The target is a DNA-binding protein annotated as a methylated-DNA-(protein)-cysteine S-methyltransferase. The site considered here is a stretch of helix and the loop that follows it, and the binder is a 92-residue minibinder.

Target sequence: MQQEPDEFAELVLEVAERIPPGRVLSYGDVAELLGRGGPRQVGRVMARWGGGVPWWRVIRADGSPPPGHEVRALQEYLAEGTPLGQDGTRVDMRRARWDGRS

Starting binder: SEVSEAFYDAALLVLVESPDPQAKQFVLNAVAEMGPETMLRFAKKIKENADKFTEQELRDIYQGLYNLAMELKEKEGSSPEMEALLKFLREQ

Co-folded model of the target and the binder:
């Protein structure tokens, strides 16, 4: 049934809210930053509760936006100045990856 | 390889929907970073969607693209793609 986010889910969402405009983390990066969980668990949290946070900033390690939201995510990346790859479809993770600090 | 249609669609939508001049400038800079061929295709896409902008907005956008094209030409020199871009922009 529908339930409130547990402690892990709340931590994931808090990380997502802290990622600055123009920066991103992969699902695995979020898990590594928290010191717990893995990319699949982070992805499930984002899929279920991520709609209220900057969800476009938490993505696959290859820079791909969430499936089904490609144009929407690209609008956010362009509006925030997020570095994009050569074909304009993915985030350039080398340039855009947040180091976890302010 | 060739820049995707999703990129052009998203870039256009930011120009149409965002009230933030900084976001609009980020779009123009991103388009310019991909080169004169991308700039020209985007300039044409703006023209095809001119009804979504005021006359002043169109002038500002084309002036912005023109300024970036001149900067790029100064840094990297001319090319057939650059001259086609400048010709198109001068006609707007």

On the target, the helix presents E70, V71, L74, Q75, L78, A79 and E80, and the loop adds G81 and the run from L84 to T89. Every structure described here is a computed model, and every outcome is a prediction drawn from such models, with nothing measured.

In the starting binder, S4 makes a backbone-to-backbone hydrogen bond with target D87. Along the binder's first helix, F7 rests against target L78, L84 and G88, while A10, L13, V14 and E17 gather around target Q75. On its second helix, A23 meets target A79, F26 covers target E80 and G81, and E33 forms a salt bridge with target R95. Each round mutates the reference, meaning the best design so far, which at first is this starting binder.

What does F26I do on the binder's second helix?

Predicted binding is greatly reduced. The flat phenylalanine ring lies over target E80 and G81, whereas the shorter, branched isoleucine only grazes target L78, A79 and G81. Binder V14 also loses its contact with target A79, so the packing appears to loosen on both helices.

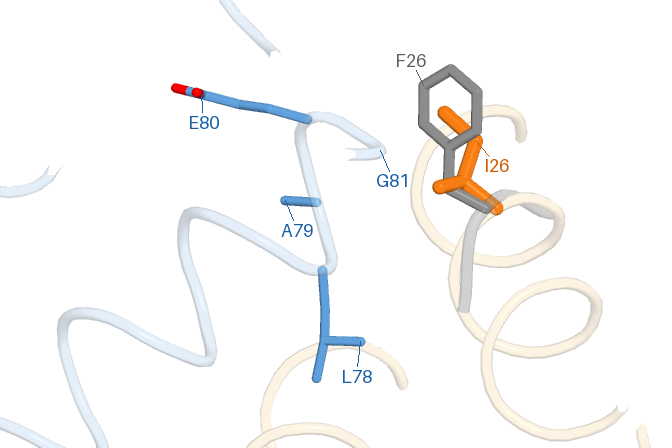
F26I is shown beside target L78, A79, E80 and G81, with the old side chain in gray, the new one in orange and target residues in blue. Throughout, dashed lines are the polar contacts of just the one model drawn; the text goes by what most predictions agree on, which may be fewer bonds.

How does the binder fare with S4H + V14L?

The calculation strongly disfavors this pair. Histidine keeps the backbone hydrogen bond to target D87 and adds a contact with target T89. Leucine shifts position 14 from target Q75 and A79 to L78 and A79, and Q75 loses both its packing with binder A10 and its hydrogen bond with binder E17. Disturbing that cluster is a plausible cause, though neither mutation is tested alone.

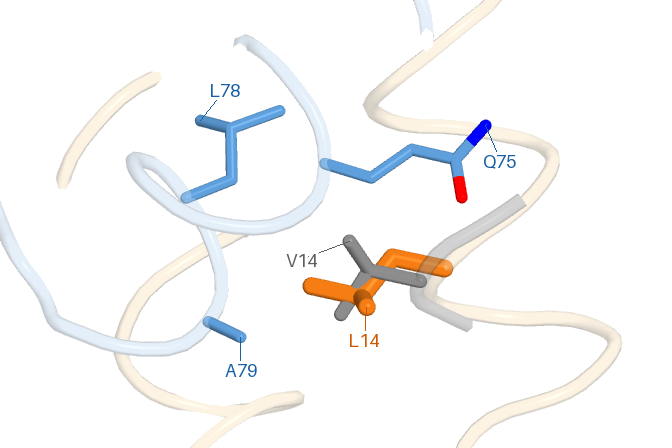
V14L is shown with target Q75, L78 and A79.

What if L13S + V14D makes part of the first helix polar?

This is predicted to weaken binding severely. In the reference, both binder residues lean on target Q75, and V14 also reaches target A79. The variant has no reliable placement on the target. Serine offers less surface than leucine, and aspartate probably pays a price for shedding water in a spot suited to valine.

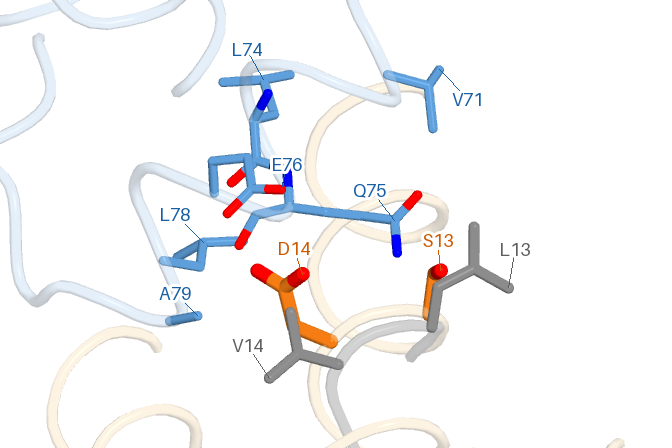
L13S + V14D is overlaid on the reference pose, near target V71, L74, Q75, E76, L78 and A79.

What comes of placing two leucines on the second helix with F26L + A30L?

The pair is expected to hurt considerably. It removes the ring that covers target E80 and G81 and enlarges binder A30, which only brushes target L78. Crowding is possible, but the modelled complex is too uncertain to show what either leucine touches.

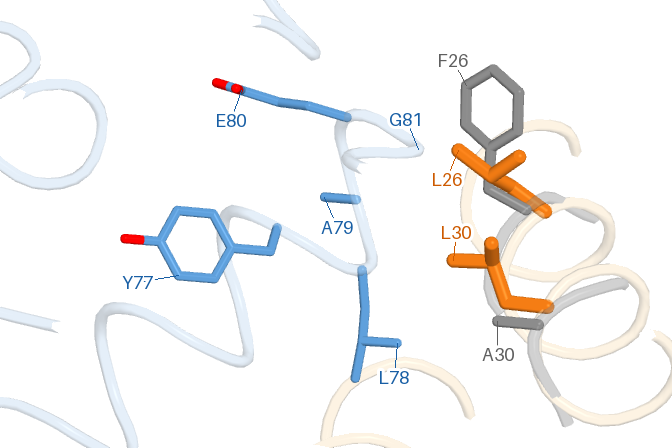
F26L + A30L appears alongside target Y77, L78, A79, E80 and G81.

How do the aromatic side chains of F26W + E33F perform?

Predicted binding is sharply reduced. Tryptophan retains the contacts with target E80 and G81 and extends to A79, while position 33 trades its salt bridge with target R95 for packing against target Q86. Binder V3 now meets target D87, and binder M34 meets target Q86 and G88, but the hydrogen bond between binder S4 and target D87 is gone. The added packing may be poor compensation for the lost polar interactions.

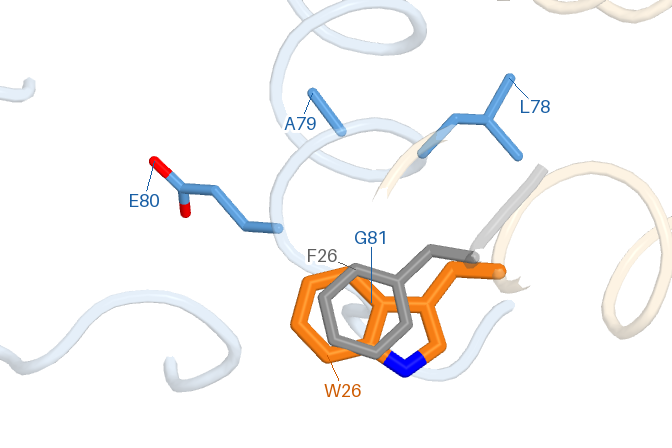
F26W is drawn with target L78, A79, E80 and G81.

What happens when A10L + A23Q enlarges two alanines?

The variant is heavily disfavored by the calculation. Binder A10 sits against target L74 and Q75, and binder A23 against target A79. With the longer side chains, no dependable binding arrangement emerges. Alanine lets helices approach closely, so one or both replacements may hold the surfaces apart.

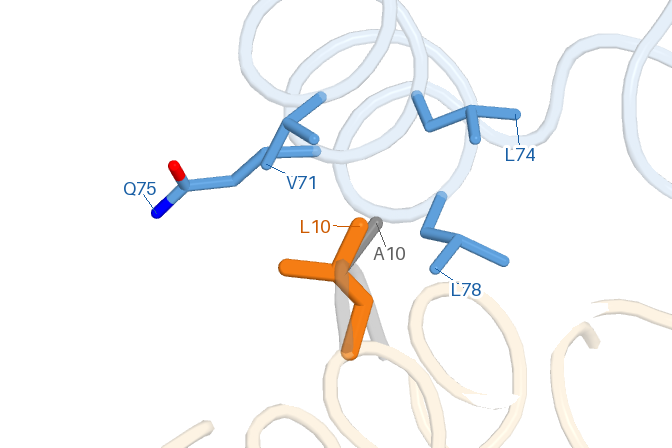
A10L is shown among target V71, L74, Q75 and L78.

What is the effect of V14D + E33Q?

The prediction is much weaker binding. The mutations put a charge where binder V14 touches target Q75 and A79, and remove the charge that pairs with target R95. The new contacts cannot be assigned with confidence. V14D is shared with an earlier disfavored variant, which casts suspicion on it, although it has a partner mutation both times.

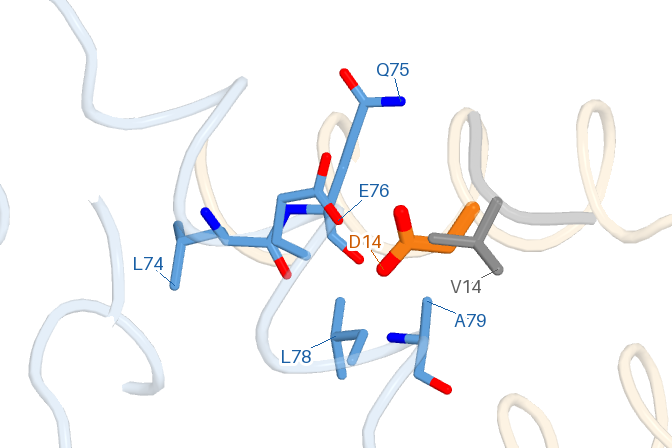
V14D is superimposed on the reference pose beside target L74, Q75, E76, L78 and A79.

Where does F7I + A30V, with one mutation on each helix, leave the design?

It leaves predicted binding greatly reduced. Binder F7 spans target L78 on the helix and L84 and G88 in the loop, and binder A30 lies at the fringe of target L78. The model finds no convincing fit for the variant. Isoleucine may lack the reach to span that surface, but valine could also contribute, since side chains branched near the backbone suit helices less well than alanine.

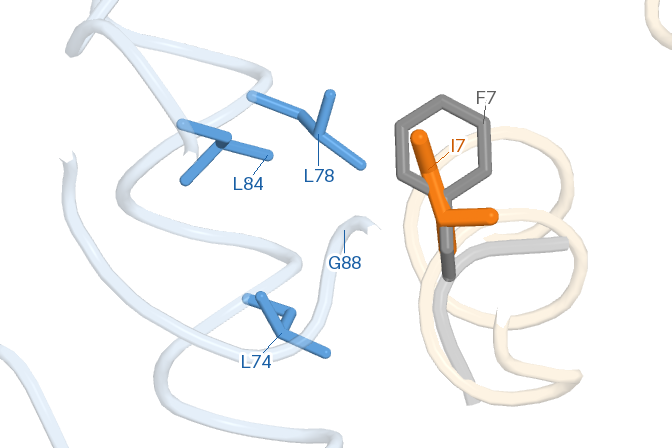
F7I is laid over the reference pose with target L74, L78, L84 and G88.

What about a flexible side chain at position 26, as in F26M?

This single mutation is expected to hurt a great deal. The ring's contacts with target E80 and G81 have no clear replacement, because the binder is no longer placed reliably. Methionine is hydrophobic too, which suggests that hydrophobic character alone does not satisfy this position.

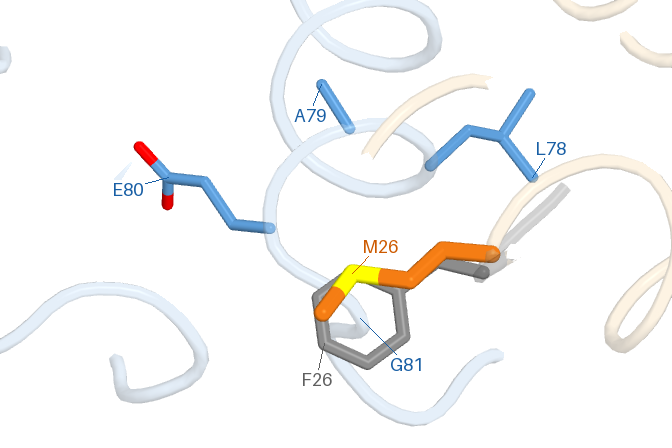
F26M appears next to target L78, A79, E80 and G81.

How does the neighboring position respond to V27K?

The lysine is predicted to weaken binding markedly. Binder V27 makes only glancing contact with target L78, and the variant yields no trustworthy complex, so the contacts explain little. A long, charged side chain may be unwelcome beside that leucine, or may disturb the packing of the binder's own helices.

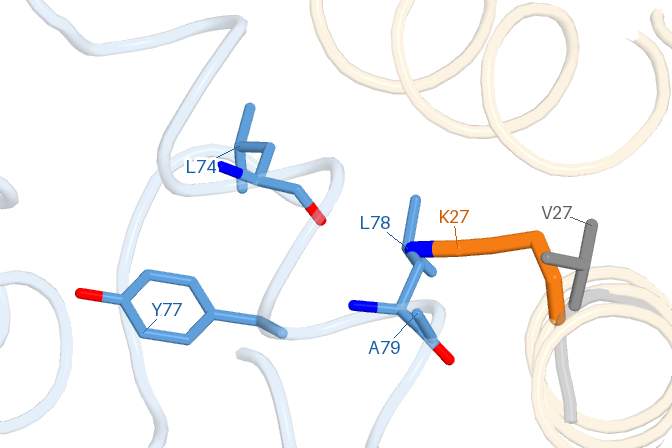
V27K is overlaid on the reference pose near target L74, Y77, L78 and A79.

What does F26L do on its own?

It is strongly disfavored by the calculation. The binder adopts a different pose, in which leucine touches target E70, V71 and L74, at the other end of the target helix from the ring's partners E80 and G81. These contacts belong to a rearranged complex and do not add to the original interface. This round also shows that F26L can do predicted harm without A30L.

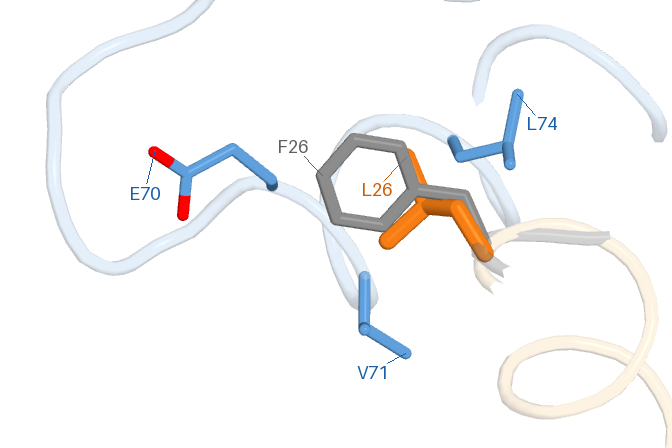
F26L is shown with target E70, V71 and L74, with the reference binder laid onto the variant's pose.

What follows from the charged residues of A6R + E33D?

Predicted binding is improved, and this variant becomes the reference. Binder A6 hardly reaches target V71 and L74, whereas arginine packs against target E70 and V71. Its positive charge may also suit the acidic E70, though no salt bridge is modelled. The shorter aspartate at position 33 gives up the salt bridge to target R95 and has no stable target partner. The contacts point to arginine as the source of the gain, but the mutations are not separated, and both are carried forward.

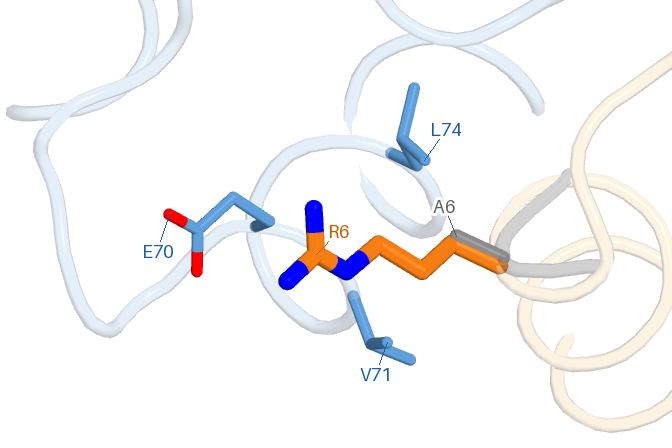
A6R is drawn beside target E70, V71 and L74.

How does the small polar side chain of F26N fare in this new reference?

It is predicted to strengthen binding, so F26N joins A6R + E33D in the reference. In place of the ring lying over target E80 and G81, asparagine hydrogen bonds to the backbone of target A79 and stays in contact with G81. Carbonyl groups at the end of a helix often lack partners, and an amide can supply one. That may explain why asparagine is favored where isoleucine, leucine and methionine are not, although those are tested in the starting binder.

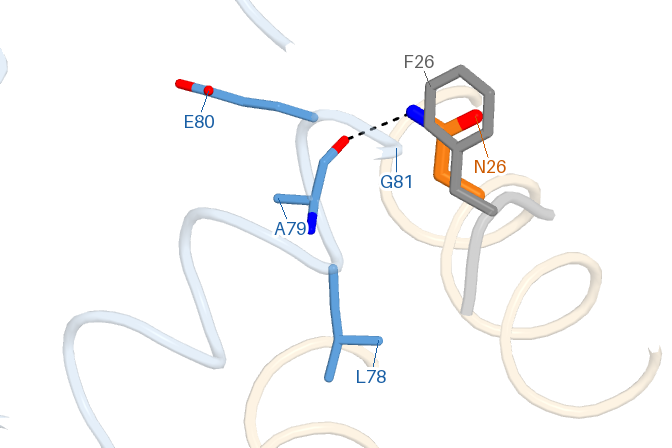
F26N is shown facing target L78, A79, E80 and G81.

What results from A11L on the first helix?

Predicted binding falls far below that of the reference. Binder A11 only skims target L78, and with leucine there the binder has no well-defined position on the target. A light contact need not mean spare room, and the larger side chain may crowd either the interface or the binder's core.

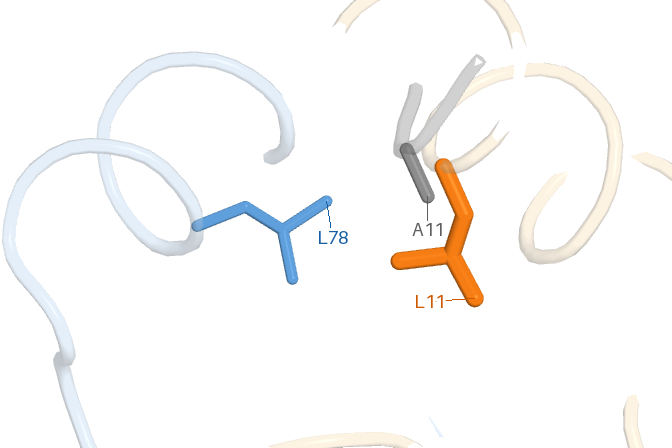
A11L appears with target L78.

How does V14M + A23S compare with the reference?

The pair is expected to hurt substantially. Binder V14 touches only target Q75 in the current reference, and methionine extends this to L78 and A79. Serine keeps alanine's contact with target A79, and binder D33 gains a salt bridge to target R95. However, binder F7 loses target L78, and binder A10 and L13 both lose target Q75. As in the round containing V14L, a larger residue at position 14 may gain contacts at its neighbors' expense, though serine's share is unknown.

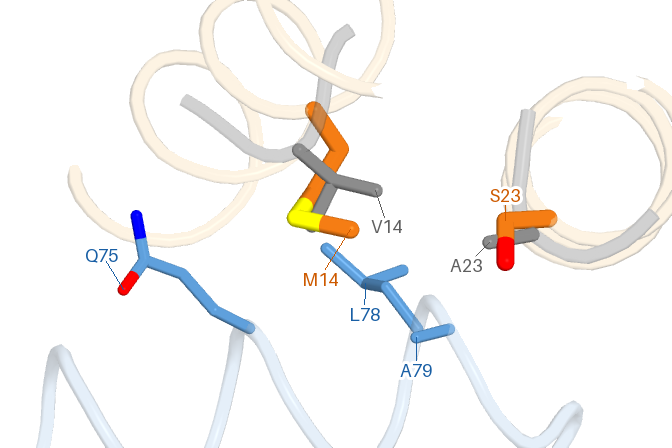
V14M + A23S is drawn with target Q75, L78 and A79.

What happens when F7Q + A23W removes one aromatic side chain and introduces another?

The calculation disfavors it by a wide margin. Glutamine puts a polar group where binder F7 meets target L78, L84 and G88, and tryptophan puts great bulk where binder A23 meets target A79. Either could spoil the fit, and the model is too unsure of the complex to tell them apart.

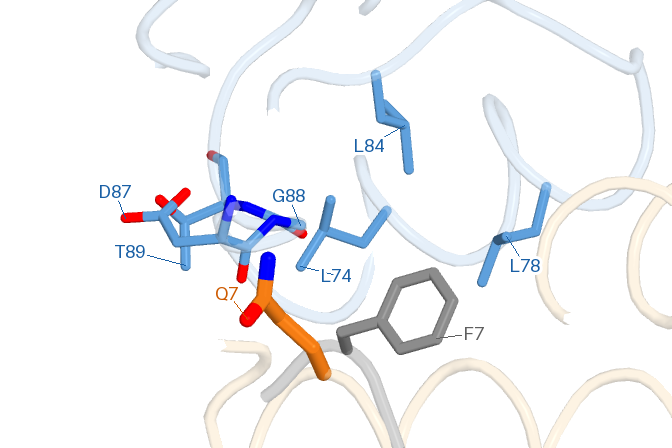
F7Q is superimposed on the reference pose among target L74, L78, L84, D87, G88 and T89.

The best design overall carries A6R + F26N + E33D. Its predicted binding is greatly improved over the starting binder, and its interface is modelled with confidence.

Final binder: SEVSERFYDAALLVLVESPDPQAKQNVLNAVADMGPETMLRFAKKIKENADKFTEQELRDIYQGLYNLAMELKEKEGSSPEMEALLKFLREQ

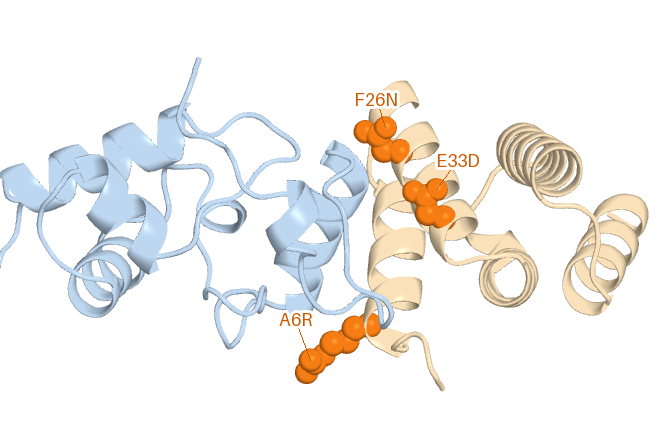
The whole final complex is shown with the target in pale blue, the binder in pale orange and the side chains of A6R + F26N + E33D as orange spheres.

What, then, does this target want from a binder?

The predictions favor a closely fitted, mostly nonpolar center with polar groups around it. On the binder's first helix, that means an aromatic F7 against target L78, L84 and G88, a small A10 against target L74 and Q75, and nonpolar L13 and V14 beside target Q75, with binder E17 supplying a hydrogen bond to it. On the second helix, a small A23 meets target A79 and a nonpolar V27 meets target L78. Toward the edges, the favored design has the backbone of S4 bonded to target D87, the amide of N26 bonded to the backbone of target A79, and a long R6 against target E70 and V71. That arginine comes together with binder D33, and the salt bridge to target R95 appears dispensable.

The predictions argue against isoleucine, leucine or methionine at binder position 26, leucine at 11 and lysine at 27. With less certainty, because the evidence comes from paired mutations, they also discourage replacing binder F7, enlarging A10, A23 or A30, and putting charge or extra bulk at position 14. Added contacts are not favored where they come with the loss of existing ones around target Q75 or D87.